The target is a LysR family transcriptional regulator from Leuconostoc mesenteroides.

Target sequence: MEIKQLEYFVTAHNCGSLSKAAAKLFTTQPNVSRVIKLFEQELGSPLFERTSKGLKLTAYGKSIYSYAKKF

Starting antibody Fv, with heavy (HC) and light (LC) chains each numbered sequentially: VH: DVQLVESGGGLVQPGGSRKLSCAASGFTVSSYTMHWVRQAPEMGLEWVAYILRVLGLIYYGDTVKGRFTISRDNPKNTLFLQMTSLRSEDTAMYYCAREQVGKGGSINAMDYWGQGTSVTVSS VL: NIMLTQSPSSLAVSAGERVTMSCKSTQSLLFSNYGRNRLAWYQQKPGQSPKLLIYWASNRASGVPDRFTGSGSGTDFTLTINSVQPEDLAVYYCHQHDLYSTFGGGTKLEIK

Folding the sequences together gives this model.
Amino acid sequence: MEIKQLEYFVTAHNCGSLSKAAAKLFTTQPNVSRVIKLFEQELGSPLFERTSKGLKLTAYGKSIYSYAKKF
Amino acid sequence: DVQLVESGGGLVQPGGSRKLSCAASGFTVSSYTMHWVRQAPEMGLEWVAYILRVLGLIYYGDTVKGRFTISRDNPKNTLFLQMTSLRSEDTAMYYCAREQVGKGGSINAMDYWGQGTSVTVSS
Amino acid sequence: NIMLTQSPSSLAVSAGERVTMSCKSTQSLLFSNYGRNRLAWYQQKPGQSPKLLIYWASNRASGVPDRFTGSGSGTDFTLTINSVQPEDLAVYYCHQHDLYSTFGGGTKLEIK
Repeated sequence: MEIKQLEYFVTAHNCGSLSKAAAKLFTTQPNVSRVIKLFEQELGSPLFERTSKGLKLTAYGKSIYSYAKKF
Repeated sequence: DVQLVESGGGLVQPGGSRKLSCAASGFTVSSYTMHWVRQAPEMGLEWVAYILRVLGLIYYGDTVKGRFTISRDNPKNTLFLQMTSLRSEDTAMYYCAREQVGKGGSINAMDYWGQGTSVTVSS
Repeated sequence: NIMLTQSPSSLAVSAGERVTMSCKSTQSLLFSNYGRNRLAWYQQKPGQSPKLLIYWASNRASGVPDRFTGSGSGTDFTLTINSVQPEDLAVYYCHQHDLYSTFGGGTKLEIK
């Protein structure tokens, strides 16, 4: 697991949008999506749910996010 | 060759404590998500705990949360389960198991299991 | 929490027969981004530790004979043994791993 994967995940949640996260990270939306997908594959479980209101954390996503907020 | 060897079981009184060990060889414990799974006599499998290879995050089953602690000693390549406040329903064979990582990340399954160590909680 | 229900609880067949057993989940196990169902099957022979048979619902683990076939998606999964051998006498467990890890109650297979 890389610090980049955790950073992209946290930024996507905090911004509520992959597009806004990409802007903040000085990268593209496809790159943010790819990095998050690789992180989900490493864990073997999704971190976000797709909803009509945008990105929502899964239970696993909430657990990882709680860890990341401590740092 | 991958091998997992549990030890530290035995007879213990209710309310007592016991620390189980799982010595690993053929792989590095910290590179894999590691599980403890138990099986009461003539019963099915029950997940106890795991420690993720990602960040070392720890999760427990509801029946043991607050009483059991999973840990690892990376220099010794060993996984542990510290059990406290033991009850008769904790009587079981305790297995450690390795969660496999494939090409696309975790396969969500344990490919190697130890032979288990027996814990009996009896007065 | 995700619960797994296996059926039947036990069955007995003659060697060479085809066997199917079921595992049903209270929630979808489909990881839709990758088309993967996060469901595994284990075999536990008498007096032995569990052995992985199938991961991702349908992928055979290394060294598992091709008579073992996993299928299903979402909430309904099946393990099939196409031509049962005497050494297949075991209890079979389905398993999922998300935030929590859950096992089904098992299906005991006996050979007449």

All structures and binding effects here are predicted by computation, and none is measured.

Problem: What comes of isoleucine in place of HC Gly105 and asparagine in place of LC Tyr34?

Solution: The score is essentially unchanged, so the starting design remains the running best. Ile105 packs against target Gln41, but Asn34 gives up tyrosine's contacts with target Lys37. LC Asn33 picks up hydrogen bonds to both target residues, perhaps compensating.

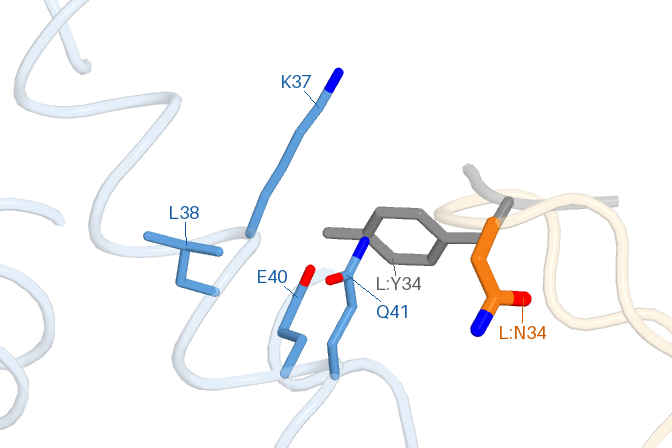
Asparagine (orange) in place of LC Tyr34 (gray), near target Lys37 and Gln41 (blue). These views use one predicted model apiece and draw its polar contacts as dashes; the text counts only contacts that most of the models share.

Problem: What about alanine in place of HC Leu52 and tyrosine in place of LC Asn33?

Solution: The calculation is about neutral, and neither mutation is kept. Leu52 only grazed the target, so alanine may sacrifice little. Tyr33 trades a hydrogen bond to target Arg50 for packing on target Lys37, which LC Tyr34 stops packing against.

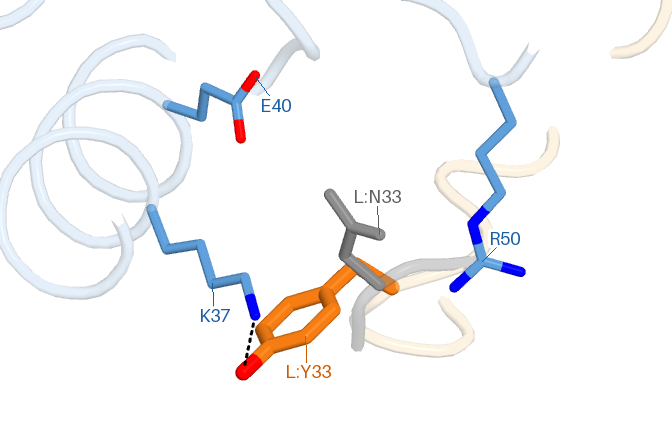
Tyrosine in place of LC Asn33, with target Lys37, Glu40 and Arg50.

Problem: How does tyrosine fare in place of both HC Leu52 and LC Arg38?

Solution: The pair is strongly disfavored by the calculation, which finds no reliable binding arrangement. Arg38 had hydrogen-bonded to target Ser45, and a rigid ring may not reproduce its flexible reach.

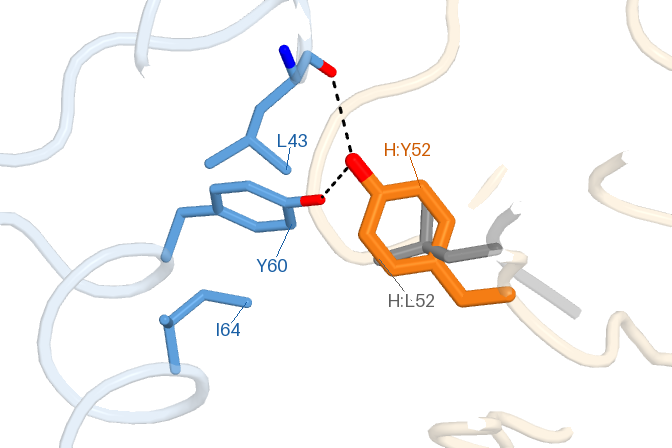
Tyrosine in place of HC Leu52, with target Leu43, Tyr60 and Ile64.

Problem: What follows from aspartate in place of HC Asn108 and tyrosine in place of LC Phe31?

Solution: These mutations are expected to hurt greatly, and the complex cannot be modelled with confidence. Both original residues touched the target loop at Gly44. Aspartate lacks asparagine's hydrogen-bond donor, which could matter against that backbone.

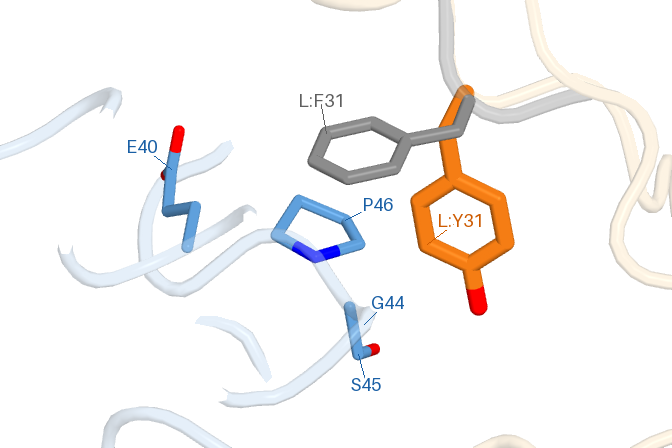
Tyrosine in place of LC Phe31, laid onto the earlier design's pose beside target Gly44, Ser45 and Pro46.

Problem: What do tryptophan in place of HC Leu55 and glutamate in place of LC Tyr34 do?

Solution: The variant is far inferior by the score, with its placement unresolved. Tryptophan may crowd the spot where leucine met target Leu6 and Tyr67, while glutamate removes the ring lying against target Lys37 and Gln41.

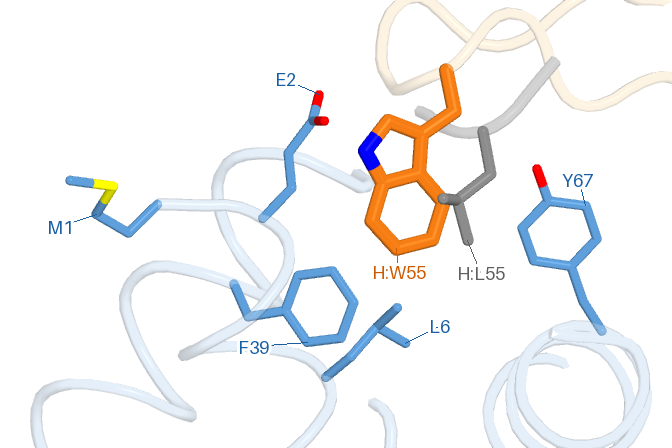
Tryptophan in place of HC Leu55, with target Leu6, Phe39 and Tyr67.

Problem: What happens with histidine in place of LC Tyr34 and serine in place of LC Arg38?

Solution: The calculation heavily disfavors them and yields no dependable complex. Serine may be too short to reach target Ser45 as arginine did, though histidine's share of the loss is unknown.

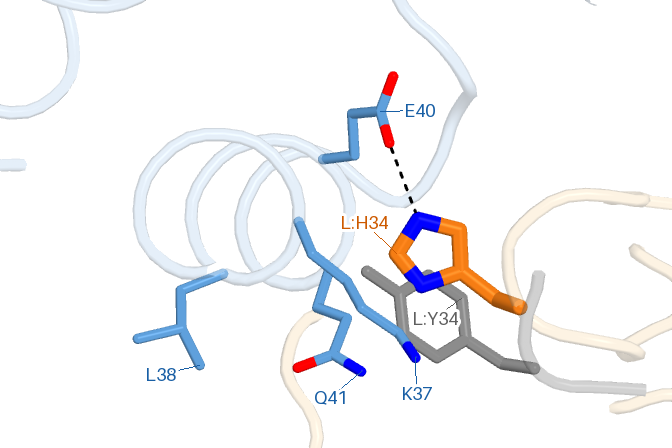
Histidine in place of LC Tyr34, with target Lys37 and Gln41.

Problem: What about aspartate in place of HC Tyr59 and tyrosine in place of HC Gly105?

Solution: Together they are expected to hurt badly, leaving the docking uncertain. Tyr59 packed against target Tyr60 and hydrogen-bonded to target Ser63, a double role that a short, charged side chain probably cannot fill.

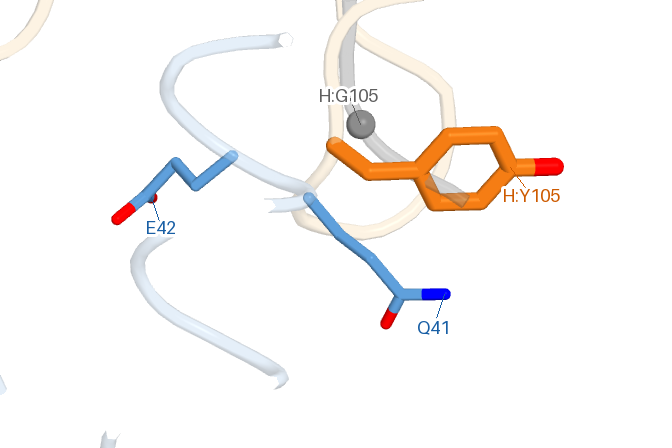
Tyrosine in place of HC Gly105, with target Gln41 and Glu42.

Problem: How do phenylalanine in place of HC Leu52 and leucine in place of LC Phe31 compare?

Solution: They are much inferior by the score, and no trustworthy structure emerges. A ring may be too bulky at HC 52, or leucine may cover target Gly44 through Pro46 less well than phenylalanine did.

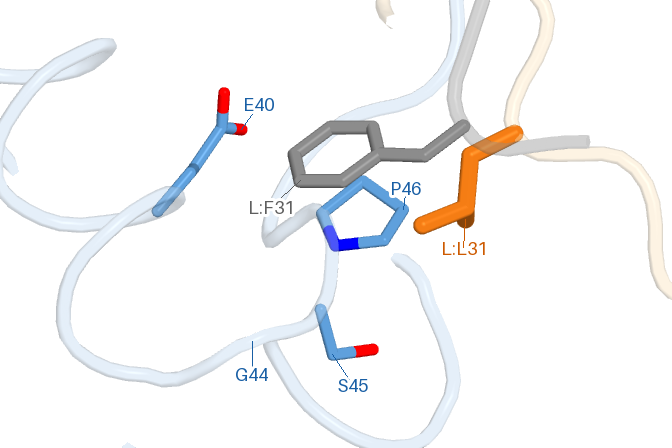
Leucine in place of LC Phe31, with target Gly44, Ser45 and Pro46.

Problem: What results from isoleucine in place of HC Leu52 and proline in place of HC Val54?

Solution: This variant is disfavored by the calculation, so the starting design still stands. Ile52 makes only glancing contact. Pro54 keeps target Leu43 but exchanges target Phe39 for Met1, and its rigidity may strain the CDR-H2 loop.

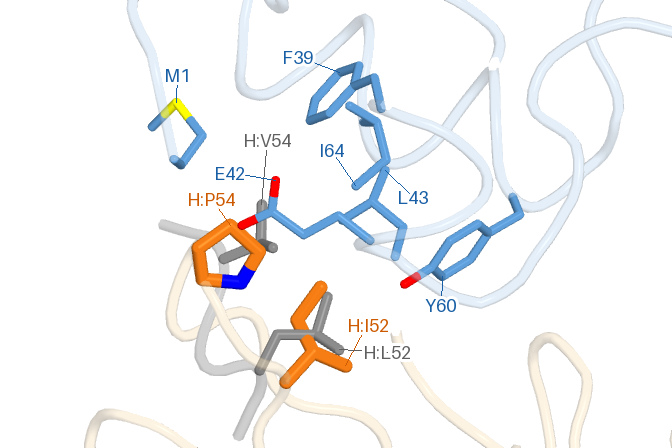
Proline in place of HC Val54 and isoleucine in place of HC Leu52, with target Met1, Phe39, Leu43 and Tyr60.

Problem: What comes of glutamine in place of HC Leu52 and serine in place of LC Asn33?

Solution: The pair is expected to help greatly and becomes the running best. Where leucine hardly reached, glutamine's amide hydrogen-bonds to target Tyr60. Ser33 gives up the bond to target Arg50 but packs on target Lys37 and bonds to it through its own backbone. Either mutation could drive the gain.

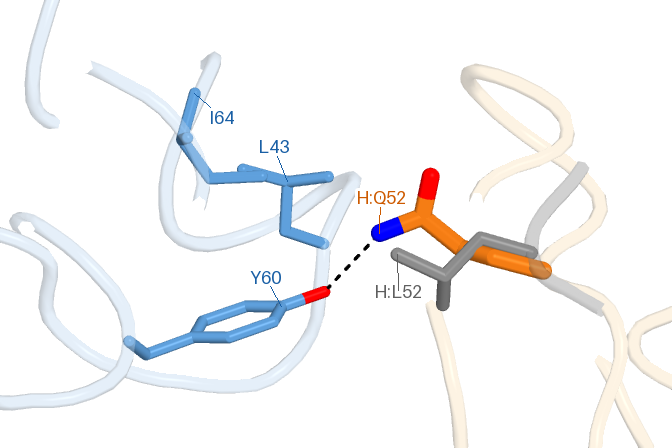
Glutamine in place of HC Leu52, with target Leu43, Tyr60 and Ile64.

Problem: What about tyrosine in place of HC Leu57 and glutamine in place of LC Phe31?

Solution: The result is far inferior to the running best by the score. Tyr57 adds packing on target Ile64. Gln31 bonds to the backbone of target Gly44, but of phenylalanine's broad packing only target Pro46 remains. LC Tyr34 also loses its hydrogen bond to target Lys37, so the new contacts apparently fail to compensate.

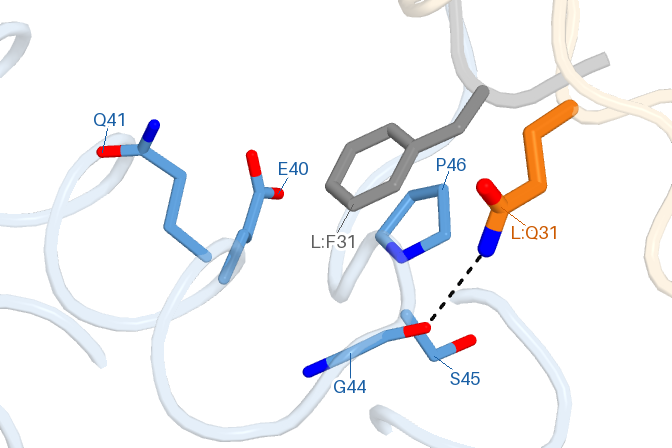
Glutamine in place of LC Phe31, with target Glu40, Gly44, Ser45 and Pro46.

Problem: How do methionine in place of HC Gln100 and tyrosine in place of HC Gly104 fare?

Solution: They are favored by the calculation, and both join the running best. Tyr104 lays a ring against target Gln41, which glycine only brushed. HC Ser106 gains hydrogen bonds to the backbone of target Glu42, and LC Arg36 gains one to target Gln41. Position 100 makes no lasting target contact before or after, so any effect there is probably indirect.

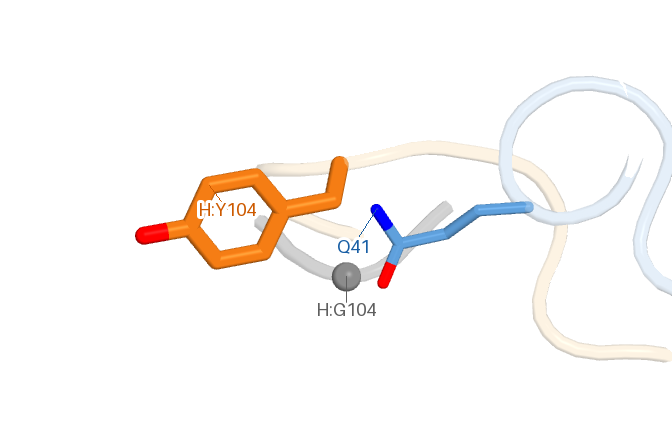
Tyrosine in place of HC Gly104, with target Gln41.

Problem: What follows from threonine in place of LC Asp98 and phenylalanine in place of LC Leu99?

Solution: Superior by the score, this variant takes over as the running best. Thr98 holds target Ser45 through its own backbone. Phe99 keeps leucine's packing on target Ala59 and Tyr60 and extends it to Ser63, suggesting that a larger nonpolar surface suits this helix.

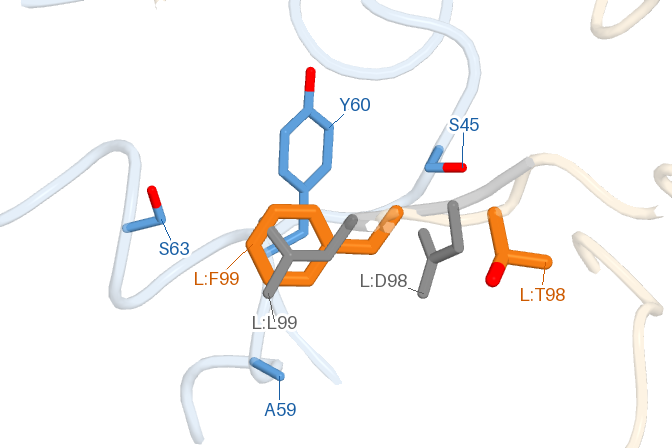
Phenylalanine in place of LC Leu99 and threonine in place of LC Asp98, with target Ser45, Ala59, Tyr60 and Ser63.

Problem: What do histidine in place of HC Ser106 and tyrosine in place of LC Phe99 do?

Solution: They are expected to hurt and are not kept. His106 packs on target Leu43 and Gly44 but forfeits serine's hydrogen bonds to target Glu42, a plausible cost. Tyr99 touches the same residues as phenylalanine.

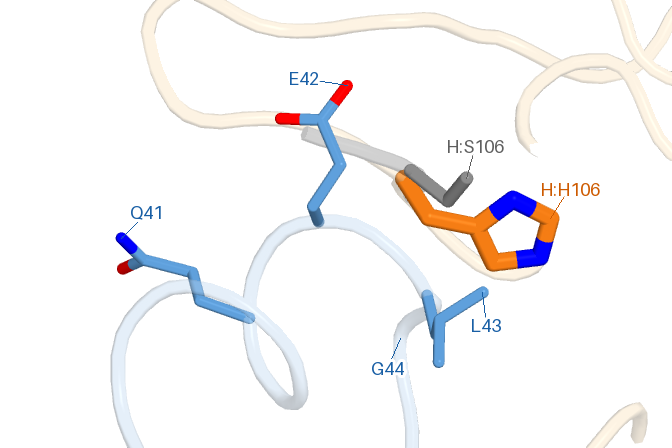
Histidine in place of HC Ser106, with target Glu42, Leu43 and Gly44.

Problem: What happens with arginine in place of LC Phe31 and tyrosine in place of LC Arg38?

Solution: The calculation disfavors this pair. Arg31 retains only target Pro46, and Tyr38 loses the hydrogen bond to target Ser45. HC Tyr104 and LC Arg36 also release target Gln41, suggesting that the disturbance spreads.

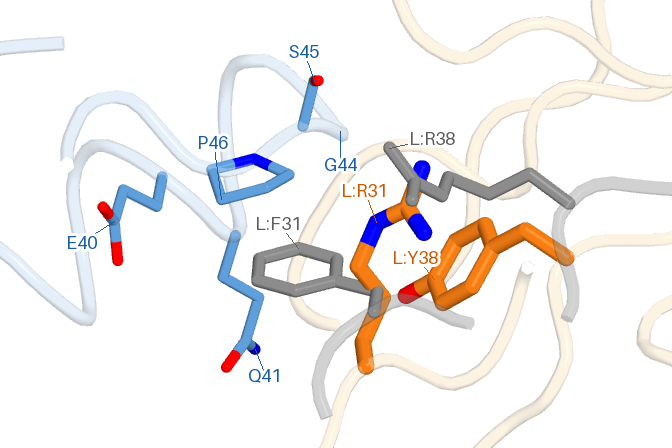
Arginine in place of LC Phe31 and tyrosine in place of LC Arg38, with target Gln41, Gly44, Ser45 and Pro46.

Problem: What results from asparagine in place of HC Ser106 and valine in place of LC Phe99?

Solution: The variant is strongly disfavored by the calculation and is discarded. Asn106 keeps the backbone pairing with target Glu42 while shifting its other bond to target Leu43. The smaller Val99 no longer reaches target Ser63. These modest changes do not fully explain so large a drop.

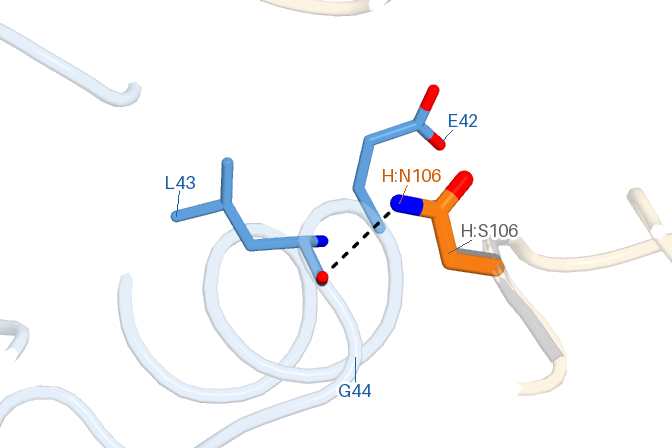
Asparagine in place of HC Ser106, with target Glu42, Leu43 and Gly44.

The overall best design carries HC Gln52, Met100 and Tyr104 with LC Ser33, Thr98 and Phe99. It has a confidently modelled interface and is far superior to the start by the score.

Final sequence: VH: DVQLVESGGGLVQPGGSRKLSCAASGFTVSSYTMHWVRQAPEMGLEWVAYIQRVLGLIYYGDTVKGRFTISRDNPKNTLFLQMTSLRSEDTAMYYCAREMVGKYGSINAMDYWGQGTSVTVSS VL: NIMLTQSPSSLAVSAGERVTMSCKSTQSLLFSSYGRNRLAWYQQKPGQSPKLLIYWASNRASGVPDRFTGSGSGTDFTLTINSVQPEDLAVYYCHQHTFYSTFGGGTKLEIK

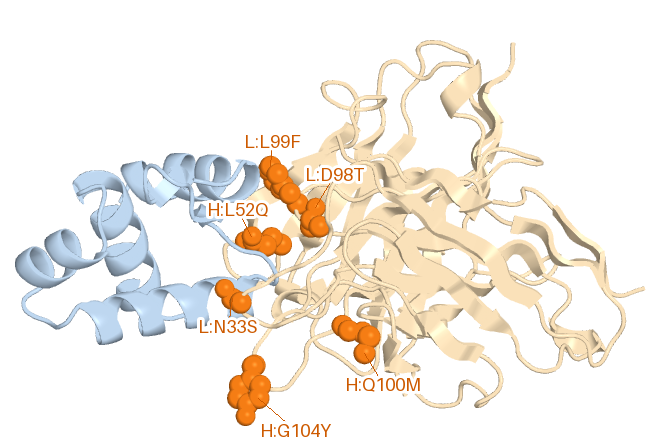
The final complex, with the target pale blue, the binder pale orange and the changed side chains as orange spheres.

Because every trial pairs two mutations, individual preferences remain inferences. Against the target helix spanning Ala59 to Tyr67, the predictions favor a hydrogen-bonding amide at HC 52, tyrosine at HC 59 and phenylalanine at LC 99. Aliphatic HC Val54, Leu55 and Leu57 cover the neighboring nonpolar surface, including target Leu43, Ile64 and Tyr67.

Along target Lys37 to Pro46, they favor rings at HC 104, LC 31 and LC 34, a salt bridge from HC Arg53 to target Glu42, and hydrogen bonds from HC Ser106 and Asn108 and LC Arg36, Arg38 and Thr98. They disfavor variants with rings at HC 52, acids at HC 59, HC 108 or LC 34, or replacements for LC Phe31, LC Arg38 or HC Ser106.